Reading a Mixed Polar and Nonpolar Site: A Minibinder Against a Bacterial HIT Domain-Containing Protein

The target is a HIT domain-containing protein from Bacteria, a family named for its histidine triad motif. The chosen site poses a familiar problem in molecular recognition: greasy side chains lie beside charged ones and beside loops whose backbone can form hydrogen bonds. A binder must cover the first, match the second and satisfy some of the third. The structures here were computed rather than measured, and so were the effects on binding, which remain plausible predictions that no experiment has confirmed.

Target sequence: MNDSTSDCVFCRIVAGTLPACRVYENPHILAFMDINPVIKGHTLVIPKAHYDPITRTPDEVLVHVITAVRHVATAVWTGLKADGLNVTQANGAVAGQCVPHIHFHVIPRYENSDNPRNWIPGKYASTAEMETFADRIRRALPTGT

Starting binder, 84 residues: MKKKMTVDEYQKFFFKFIFKDKLKKGKKYKFKVTLKDEKGKTKTITAYIKNRSELLLLYYLVQWEINNGFDGDVEVEIEPELLN

A model of the two together, with the target as the first chain:
């Protein structure tokens, strides 16, 4: 019941019944902008299939996920001109996981920022602003991936 | 309960609610979240919540509207639903 795909936020995003600002997609993977960004440009990479936690996720799915993480991370780094980035994945509420559907965070970091290393949620000023970050990431993705 | 708060306060309140497991087993709650844009236009999202997954869905819908310009003060009303 609690892990039903019909109630899962990320499954609904995959299905298109919740809006999201998508940046990358293939048959197995969806990447989209986090709407509570730690820093603007914060991107999520998920398998389309519902798995949680990482210890119950098939190897084949994990290979697809980590390969997509590398592509998205490259695009975030170059497209947003980041000075660095975090790639993180949490399992369970005690580790800070909110949505029980495996997801990797790709978070750009900048030397000239206040460097918020905590969980203080942020926001975009508009969906149009969020789309500008998404466009910069999309443009930095390799053609044909 | 019924409370008016900033977006920042709402986000902290909601995460504390989720992580502290404030939802009692076997109970339903009516959540009513009223948002306001900078012109004073309001939007209300009502949800009936009985588990953490439904709470997260509500949060996502609210956050989407906040990012869409409804980022004025947030009014949150929560009440237990009477069971028949």
């Amino acid at each position: 019941m609690n892990d039903s795909t019909s109630d899962c936020v990320f499954c609904r995003i995959v299905a298109g019944t919740l809006p999201a600002c998508r940046v990358y997609e293939n048959p197995h993977i969806l990447a989209f902008m986090d709407i509570n960004p730690v820093i603007k440009g914060h991107t999520l990479v998920i398998p389309k299939a519902h798995y949680d936690p990482i210890t119950r996720t098939p190897d084949e799915v994990l290979v697809h996920v980590i390969t997509a993480v590398r592509h998205v991370a490259t695009a975030v780094w170059t497209g947003l001109k980041a000075d660095g980035l975090n790639v993180t994945q949490a399992n369970g509420a005690v580790a800070g996981q909110c949505v029980p559907h495996i997801h990797f965070h790709v978070i750009p970091r900048y030397e000239n920022s206040d460097n918020p290393r905590n969980w203080i949620p942020g926001k975009y000023a508009s969906t149009a602003e969020m789309e500008t970050f998404a466009d910069r990431i999309r443009r930095a993705l390799p053609t044909g991936t | 309960m019924k409370k008016k708060m900033t977006v920042d306060e709402y986000q902290k309140f909601f995460f504390k609610f989720i992580f502290k497991d404030k939802l009692k087993k076997g109970k339903k709650y009516k959540f009513k979240v009223t948002l306001k844009d900078e012109k004073g236009k309001t939007k209300t999202i009502t949800a009936y919540i009985k588990n953490r997954s439904e709470l997260l869905l509500l949060y996502y819908l609210v956050q989407w509207e906040i990012n869409n310009g409804f980022d004025g003060d947030v009014e949150v009303e929560i009440e237990p639903e009477l069971l028949n």

In the starting model, helix 2 of the binder supplied most of the interface. Binder Tyr60 and Trp64 packed among target Val9, Ile13, Leu18, Pro19, Ala20 and Ile35, while Leu56 and Leu57 lay nearer target Asp7, Val9 and Cys98. Helix 1 contributed Phe19, against target Ala93 and Cys98. This design was the first reference, and each variant below was compared with the reference of its moment.

1. The first variant carried L56F, in helix 2 of the binder. Leu56 had packed on target Cys98. In this model, L56F appeared to leave the binder no better or worse at binding the target, and the reference stayed as it was. Phe56 reached Val9 and Val99 as well as Cys98, but Phe19 lost its packing on Ala93. The gains and losses may have offset one another.

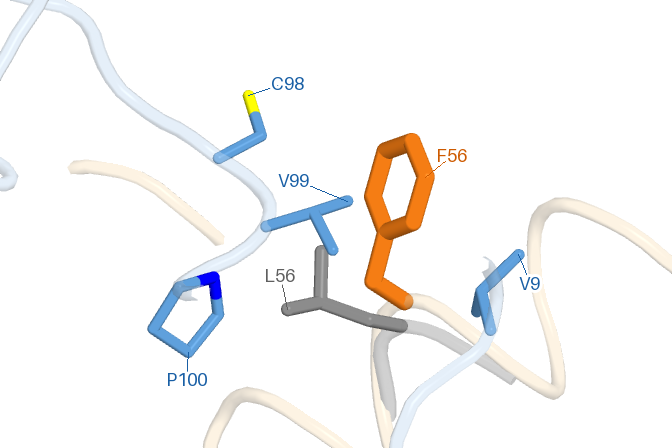
L56F beside target Val9, Cys98, Val99 and Pro100, with the old side chain gray, the new one orange and the target's residues blue. Throughout, dashed lines are the polar contacts of just the one model drawn; only those that persist from model to model count as bonds in the text.

2. The next mutation was E54R, also in helix 2. Glu54 had sat close to target Asp7, a residue of the same negative charge. What E54R did to this binder, by prediction, was raise its affinity, and the variant became the reference. Arg54 packed on Asp7 and formed a salt bridge with it, although it also lay near the positive Arg12. Replacing a repulsion with an attraction probably explains the gain.

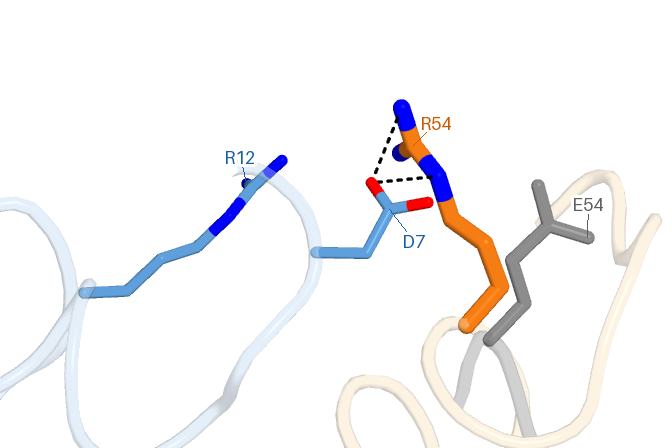
E54R beside target Asp7 and Arg12.

3. L56T returned to position 56, where Leu56 still packed on target Cys98. Computed for L56T: weaker binding to the target. The mutation was not kept. Thr56 still touched Cys98, but Trp64 lost its packing on Thr127, and Asn67 lost hydrogen bonds with Tyr124 and Ser126. Threonine is smaller and more polar than leucine, which probably suited this nonpolar contact less well.

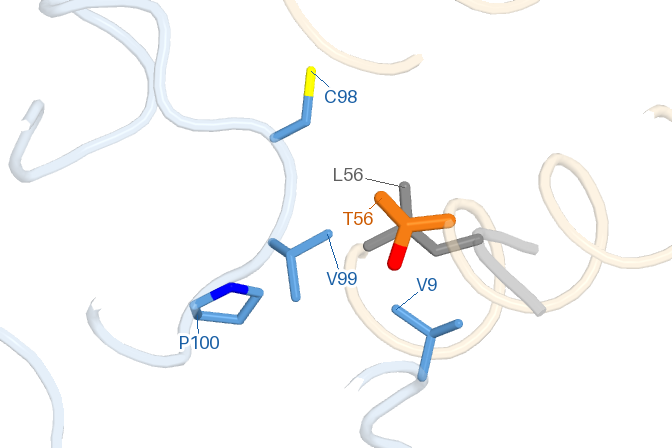
L56T beside target Val9, Cys98, Val99 and Pro100.

4. This variant combined K50Q + Y60F + D71Y. Lys50 had made only marginal contact with target Asp7, and Asp71 had formed a salt bridge with Lys123. Tyr60 had packed on Val9, Ile13, Leu18 and Ile35 and hydrogen-bonded to the backbone of Pro19. In this model, the three mutations together appeared to leave the binder worse at binding the target, and the reference was retained. Phe60 kept the packing but not the hydrogen bond, and Tyr71 lost the salt bridge. Lost polar contacts may account for the decline, though the mutations cannot be separated.

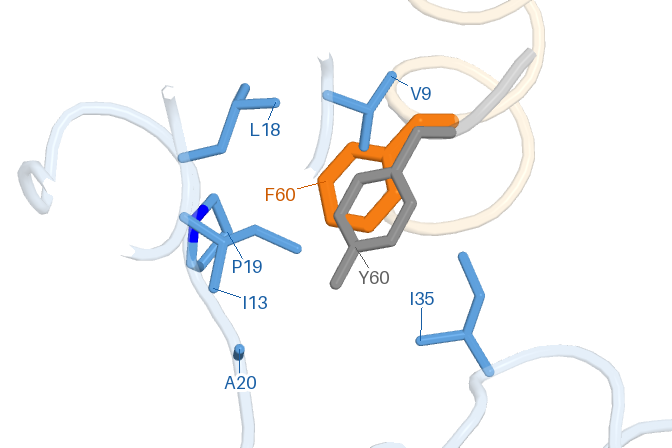
Y60F beside target Val9, Ile13, Leu18, Pro19, Ala20 and Ile35.

5. Y60L tested the same position alone. The reference still had Tyr60 in its nonpolar pocket, bonded to the backbone of target Pro19. What Y60L did to this binder, by prediction, was lower its affinity by a large margin, and the mutation was dropped. The model could not place the variant reliably, so there were no new contacts to interpret. Leucine lacks both the aromatic ring and the hydroxyl of tyrosine, and losing the two together is a likely cause.

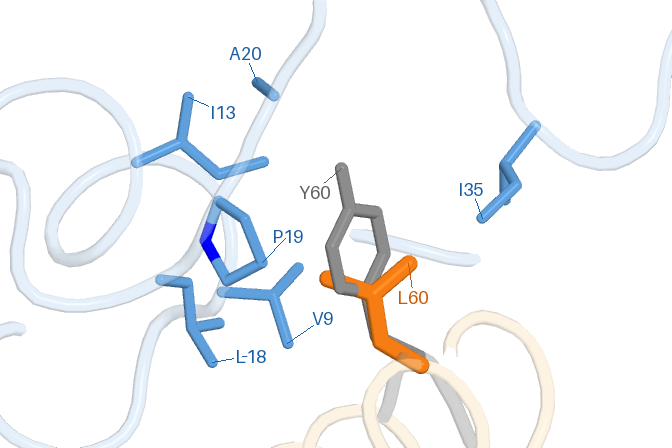
Y60L beside target Val9, Ile13, Leu18, Pro19, Ala20 and Ile35.

6. L56W + L57V changed two neighbors in helix 2. Leu56 had packed on target Cys98, and Leu57 on Asp7, Val9 and Arg12. Computed for L56W + L57V: unaltered binding to the target. The reference did not change. Trp56 packed on Cys98 and Val99 and hydrogen-bonded to the backbone of Cys98, whereas the smaller Val57 no longer packed on Asp7. One change may have balanced the other, but the pair does not show this directly.

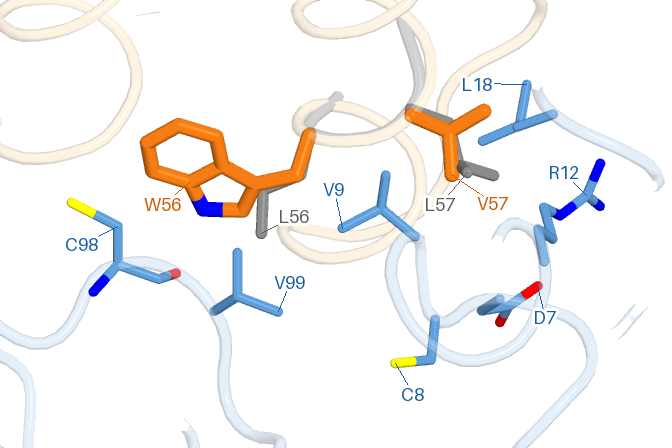
L56W and L57V beside target Asp7, Cys8, Val9, Arg12, Leu18, Cys98 and Val99.

7. L61F + I66V came next. Leu61 had packed on target Leu18, while Ile66 had only grazed Lys123 and Tyr124. In this model, L61F + I66V appeared to leave the binder no better or worse at binding the target, so neither mutation was carried forward. Phe61 still packed on Leu18, and Val66 made only slight contact with Lys123. Both replacements were nonpolar, and the contacts hardly changed, consistent with the result.

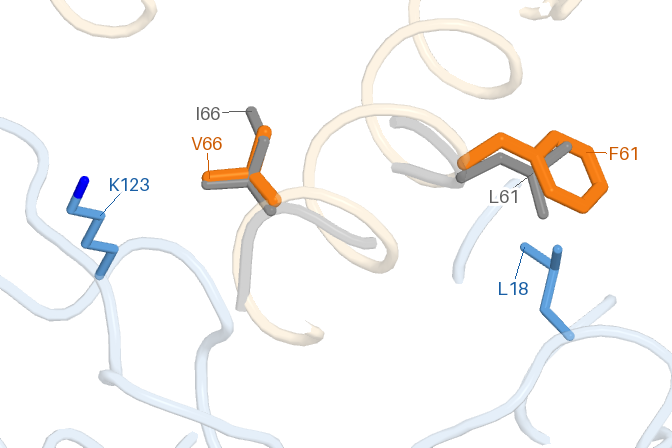
L61F and I66V beside target Leu18 and Lys123.

8. N67L replaced a polar residue of helix 2. Asn67 had hydrogen-bonded to the backbone of target Ile35 and Tyr124 and packed on Tyr124, while its own backbone bonded with those of Ser126 and Thr127. What N67L did to this binder, by prediction, was raise its affinity, and it became part of the reference. Leu67 packed on Ile35, Tyr124, Ser126 and Thr127 and kept the backbone bond with Thr127. The broader nonpolar packing probably outweighed the lost hydrogen bonds.

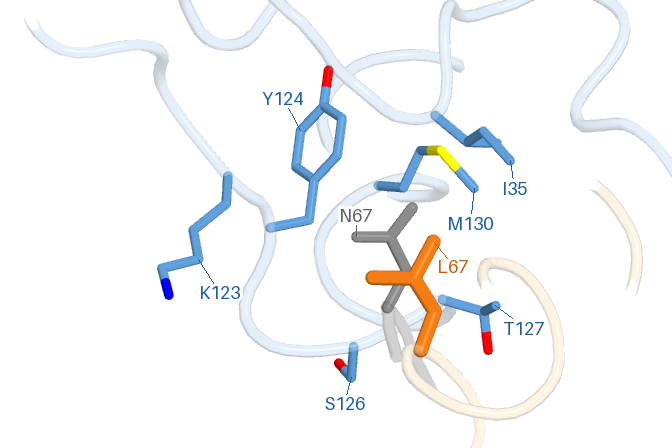
N67L beside target Ile35, Lys123, Tyr124, Ser126, Thr127 and Met130.

9. F15R + L57I joined a mutation in helix 1 to one in helix 2. Phe15 had made only faint contact with target Cys98, and Leu57 had packed on Asp7, Val9 and Arg12. Computed for F15R + L57I: tighter binding to the target. Both mutations entered the reference. Arg15 made no steady contact, while Ile57 kept the old packing and added Cys8. That extra nonpolar contact may have helped, but the pair leaves the credit unresolved.

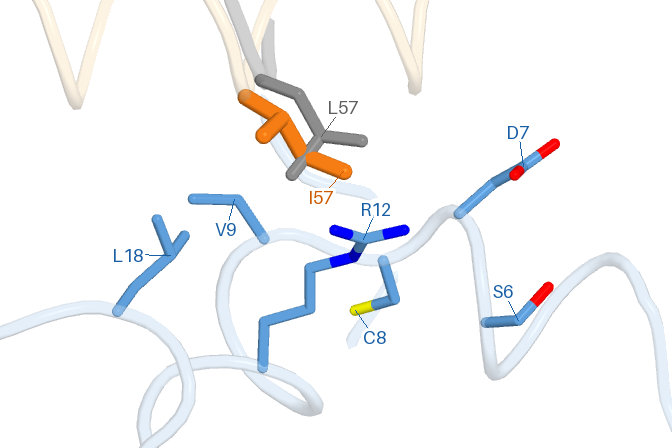
L57I beside target Ser6, Asp7, Cys8, Val9, Arg12 and Leu18.

10. Y60E + L67A + N68H altered three helix 2 residues. Tyr60 had filled the pocket around target Val9, Ile13 and Ile35 and bonded to the backbone of Pro19. Leu67 had packed on Ile35, Tyr124, Ser126 and Thr127, and Asn68 had packed on and hydrogen-bonded to Thr127. In this model, the trio appeared to leave the binder far worse at binding the target, and the reference stood. The complex had no dependable placement, so its contacts could not be read. A charged glutamate in a nonpolar pocket is a likely contributor, though the trio does not isolate it.

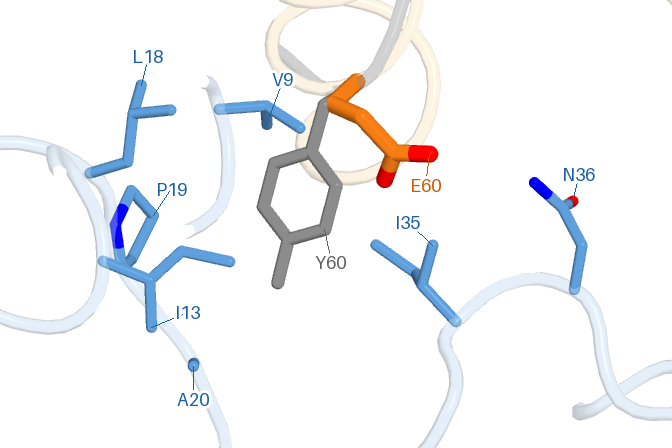
Y60E, laid onto the earlier design's pose, beside target Val9, Ile13, Leu18, Pro19, Ala20, Ile35 and Asn36.

11. Q11M + R52M + Q63M introduced three methionines. Gln11 and Arg52 had made no steady contact with the target, while Gln63 had packed on Ile35 and hydrogen-bonded to Asn36. What the three mutations did to this binder, by prediction, was raise its affinity, and all three were carried forward. Met11 packed on Asn36 and Gly122, and Met63 on Ile35 and Lys123; Met52 still touched nothing steadily. Elsewhere, Arg15 now packed on Pro121 and Val7 on Lys123. Added packing probably favored the set, without showing which member mattered most.

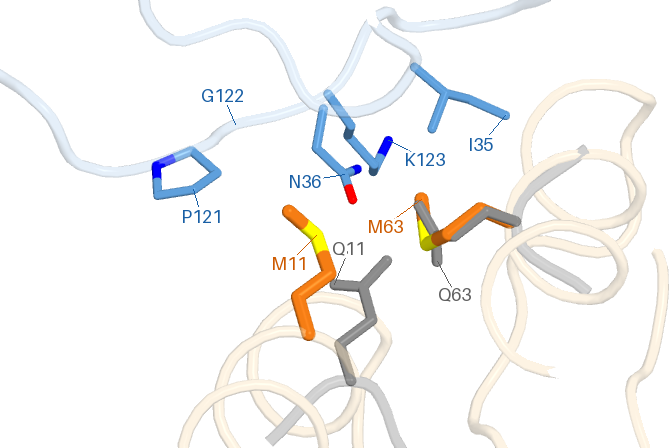
Q11M and Q63M beside target Ile35, Asn36, Pro121, Gly122 and Lys123.

12. W64F exchanged one aromatic residue for another. Trp64 had packed on target Pro19, Ala20, Ile35, Thr127 and Met130. Computed for W64F: weaker binding to the target. Trp64 was therefore kept in the reference. Phe64 retained most of these contacts but lost Ala20. The smaller ring probably covered less of the surface.

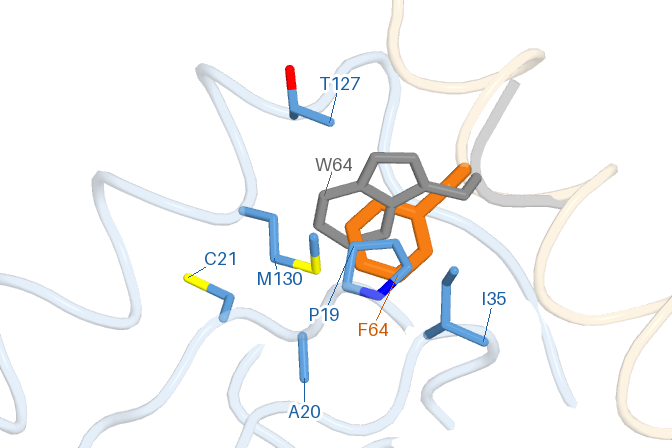
W64F beside target Pro19, Ala20, Cys21, Ile35, Thr127 and Met130.

13. R54Q + L67V revisited two positions. Arg54 had packed on target Asp7 and formed a salt bridge with it, and Leu67 had packed on Ile35, Tyr124, Ser126 and Thr127. In this model, R54Q + L67V appeared to leave the binder no better or worse at binding the target, and the reference was unchanged. Gln54 packed on Asp7 and replaced the salt bridge with a hydrogen bond. Val67 lost Tyr124 but kept its other contacts. Both residues preserved the general character of their contacts, which may explain the tie.

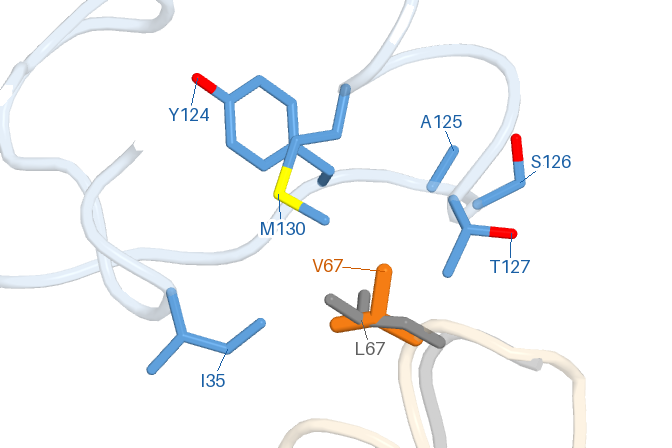
L67V beside target Ile35, Tyr124, Ala125, Ser126, Thr127 and Met130.

14. S53N made a small polar residue larger. Ser53 had packed on target Asp7. What S53N did to this binder, by prediction, was keep its affinity unchanged, so Ser53 stayed. Asn53 also packed on Asp7. Both side chains are polar and uncharged, and the contact pattern gave no reason to expect a difference.

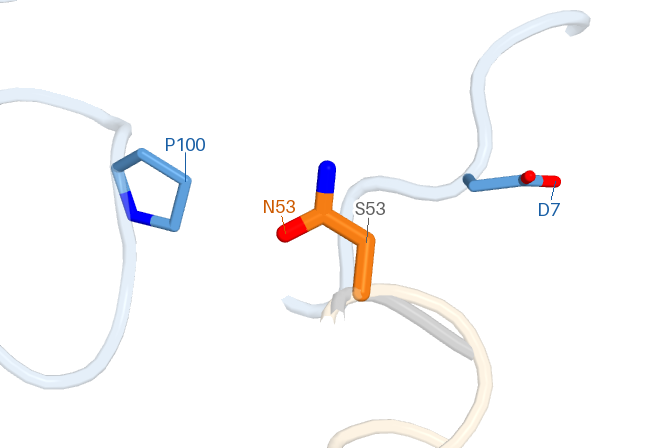
S53N beside target Asp7 and Pro100.

15. M11Y + R15F changed two helix 1 positions. Met11 had packed on target Asn36 and Gly122, and Arg15 on Pro121. Computed for M11Y + R15F: weaker binding to the target. The reference kept Met11 and Arg15. Neither new aromatic residue made steady contact, and packing by Val7 and Met63 on Lys123 and by Phe19 on Cys98 also disappeared. These losses fit the decline, but the two mutations cannot be judged separately.

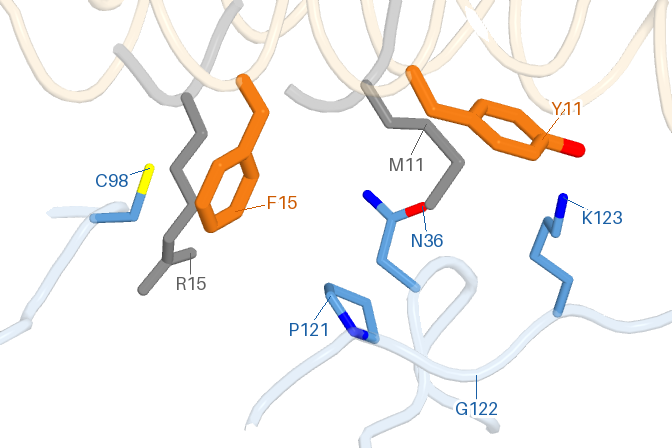
M11Y and R15F beside target Asn36, Cys98, Pro121, Gly122 and Lys123.

16. K27Y changed a loop residue of the binder. Lys27 had made no steady contact with the target. In this model, K27Y appeared to leave the binder no better or worse at binding the target, and it was not adopted. Tyr27 made no steady contact either, consistent with a position outside the interface.

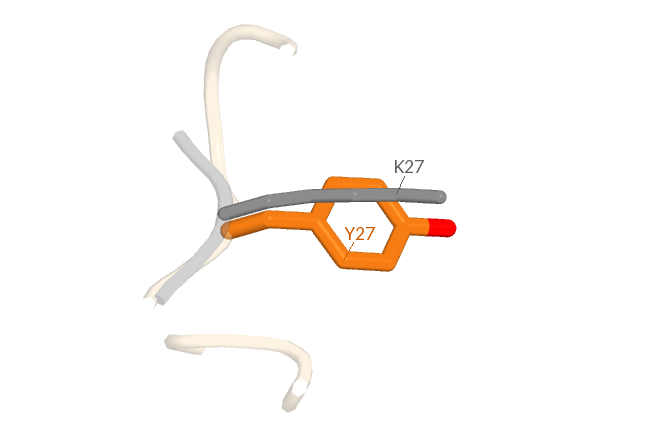
K27Y in the binder's loop, with no target residue close enough to be drawn.

The best design overall was the variant carrying Q11M + R52M + Q63M on top of E54R, N67L, F15R and L57I. Its predicted binding was far better than that of the starting design, and its modelled interface was confident.

Final binder: MKKKMTVDEYMKFFRKFIFKDKLKKGKKYKFKVTLKDEKGKTKTITAYIKNMSRLLILYYLVMWEILNGFDGDVEVEIEPELLN

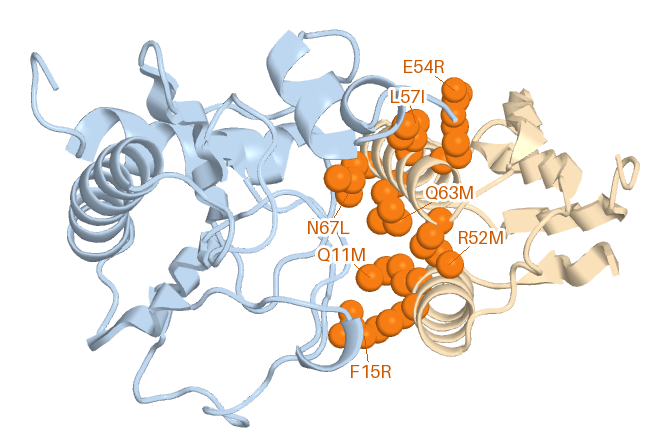
The whole final complex, with the target pale blue, the binder pale orange and the side chains that differ from the start as orange spheres.

What this target wants from a binder, as far as the predictions favor anything, is a helix with a nonpolar, aromatic core and a suitably charged or polar edge. Tyrosine at binder position 60 was the clearest requirement. It filled the pocket around target Val9, Ile13, Leu18 and Ile35 while bonding to the backbone of Pro19. Leucine there was far worse; phenylalanine and glutamate also appeared in weaker variants, but alongside other mutations. Tryptophan at position 64 was favored over phenylalanine.

Nearby, position 67 favored leucine over asparagine, and valine appeared tolerable. Position 56 accepted leucine or larger aromatic residues, but threonine was a poor choice. Position 57 suited nonpolar side chains, although its variants always carried a second mutation.

Facing target Asp7, position 54 favored arginine over glutamate. Glutamine appeared to serve about as well, so avoiding negative charge may matter more than forming a salt bridge. In helix 1, methionine at position 11 and arginine at position 15 looked preferable to tyrosine and phenylalanine as a pair. Methionine at position 63 belonged to a favorable set, so its own share is unknown.

The predictions therefore advise against shrinking the aromatic core, placing negative charge beside Asp7, or assuming that a larger side chain will find a contact.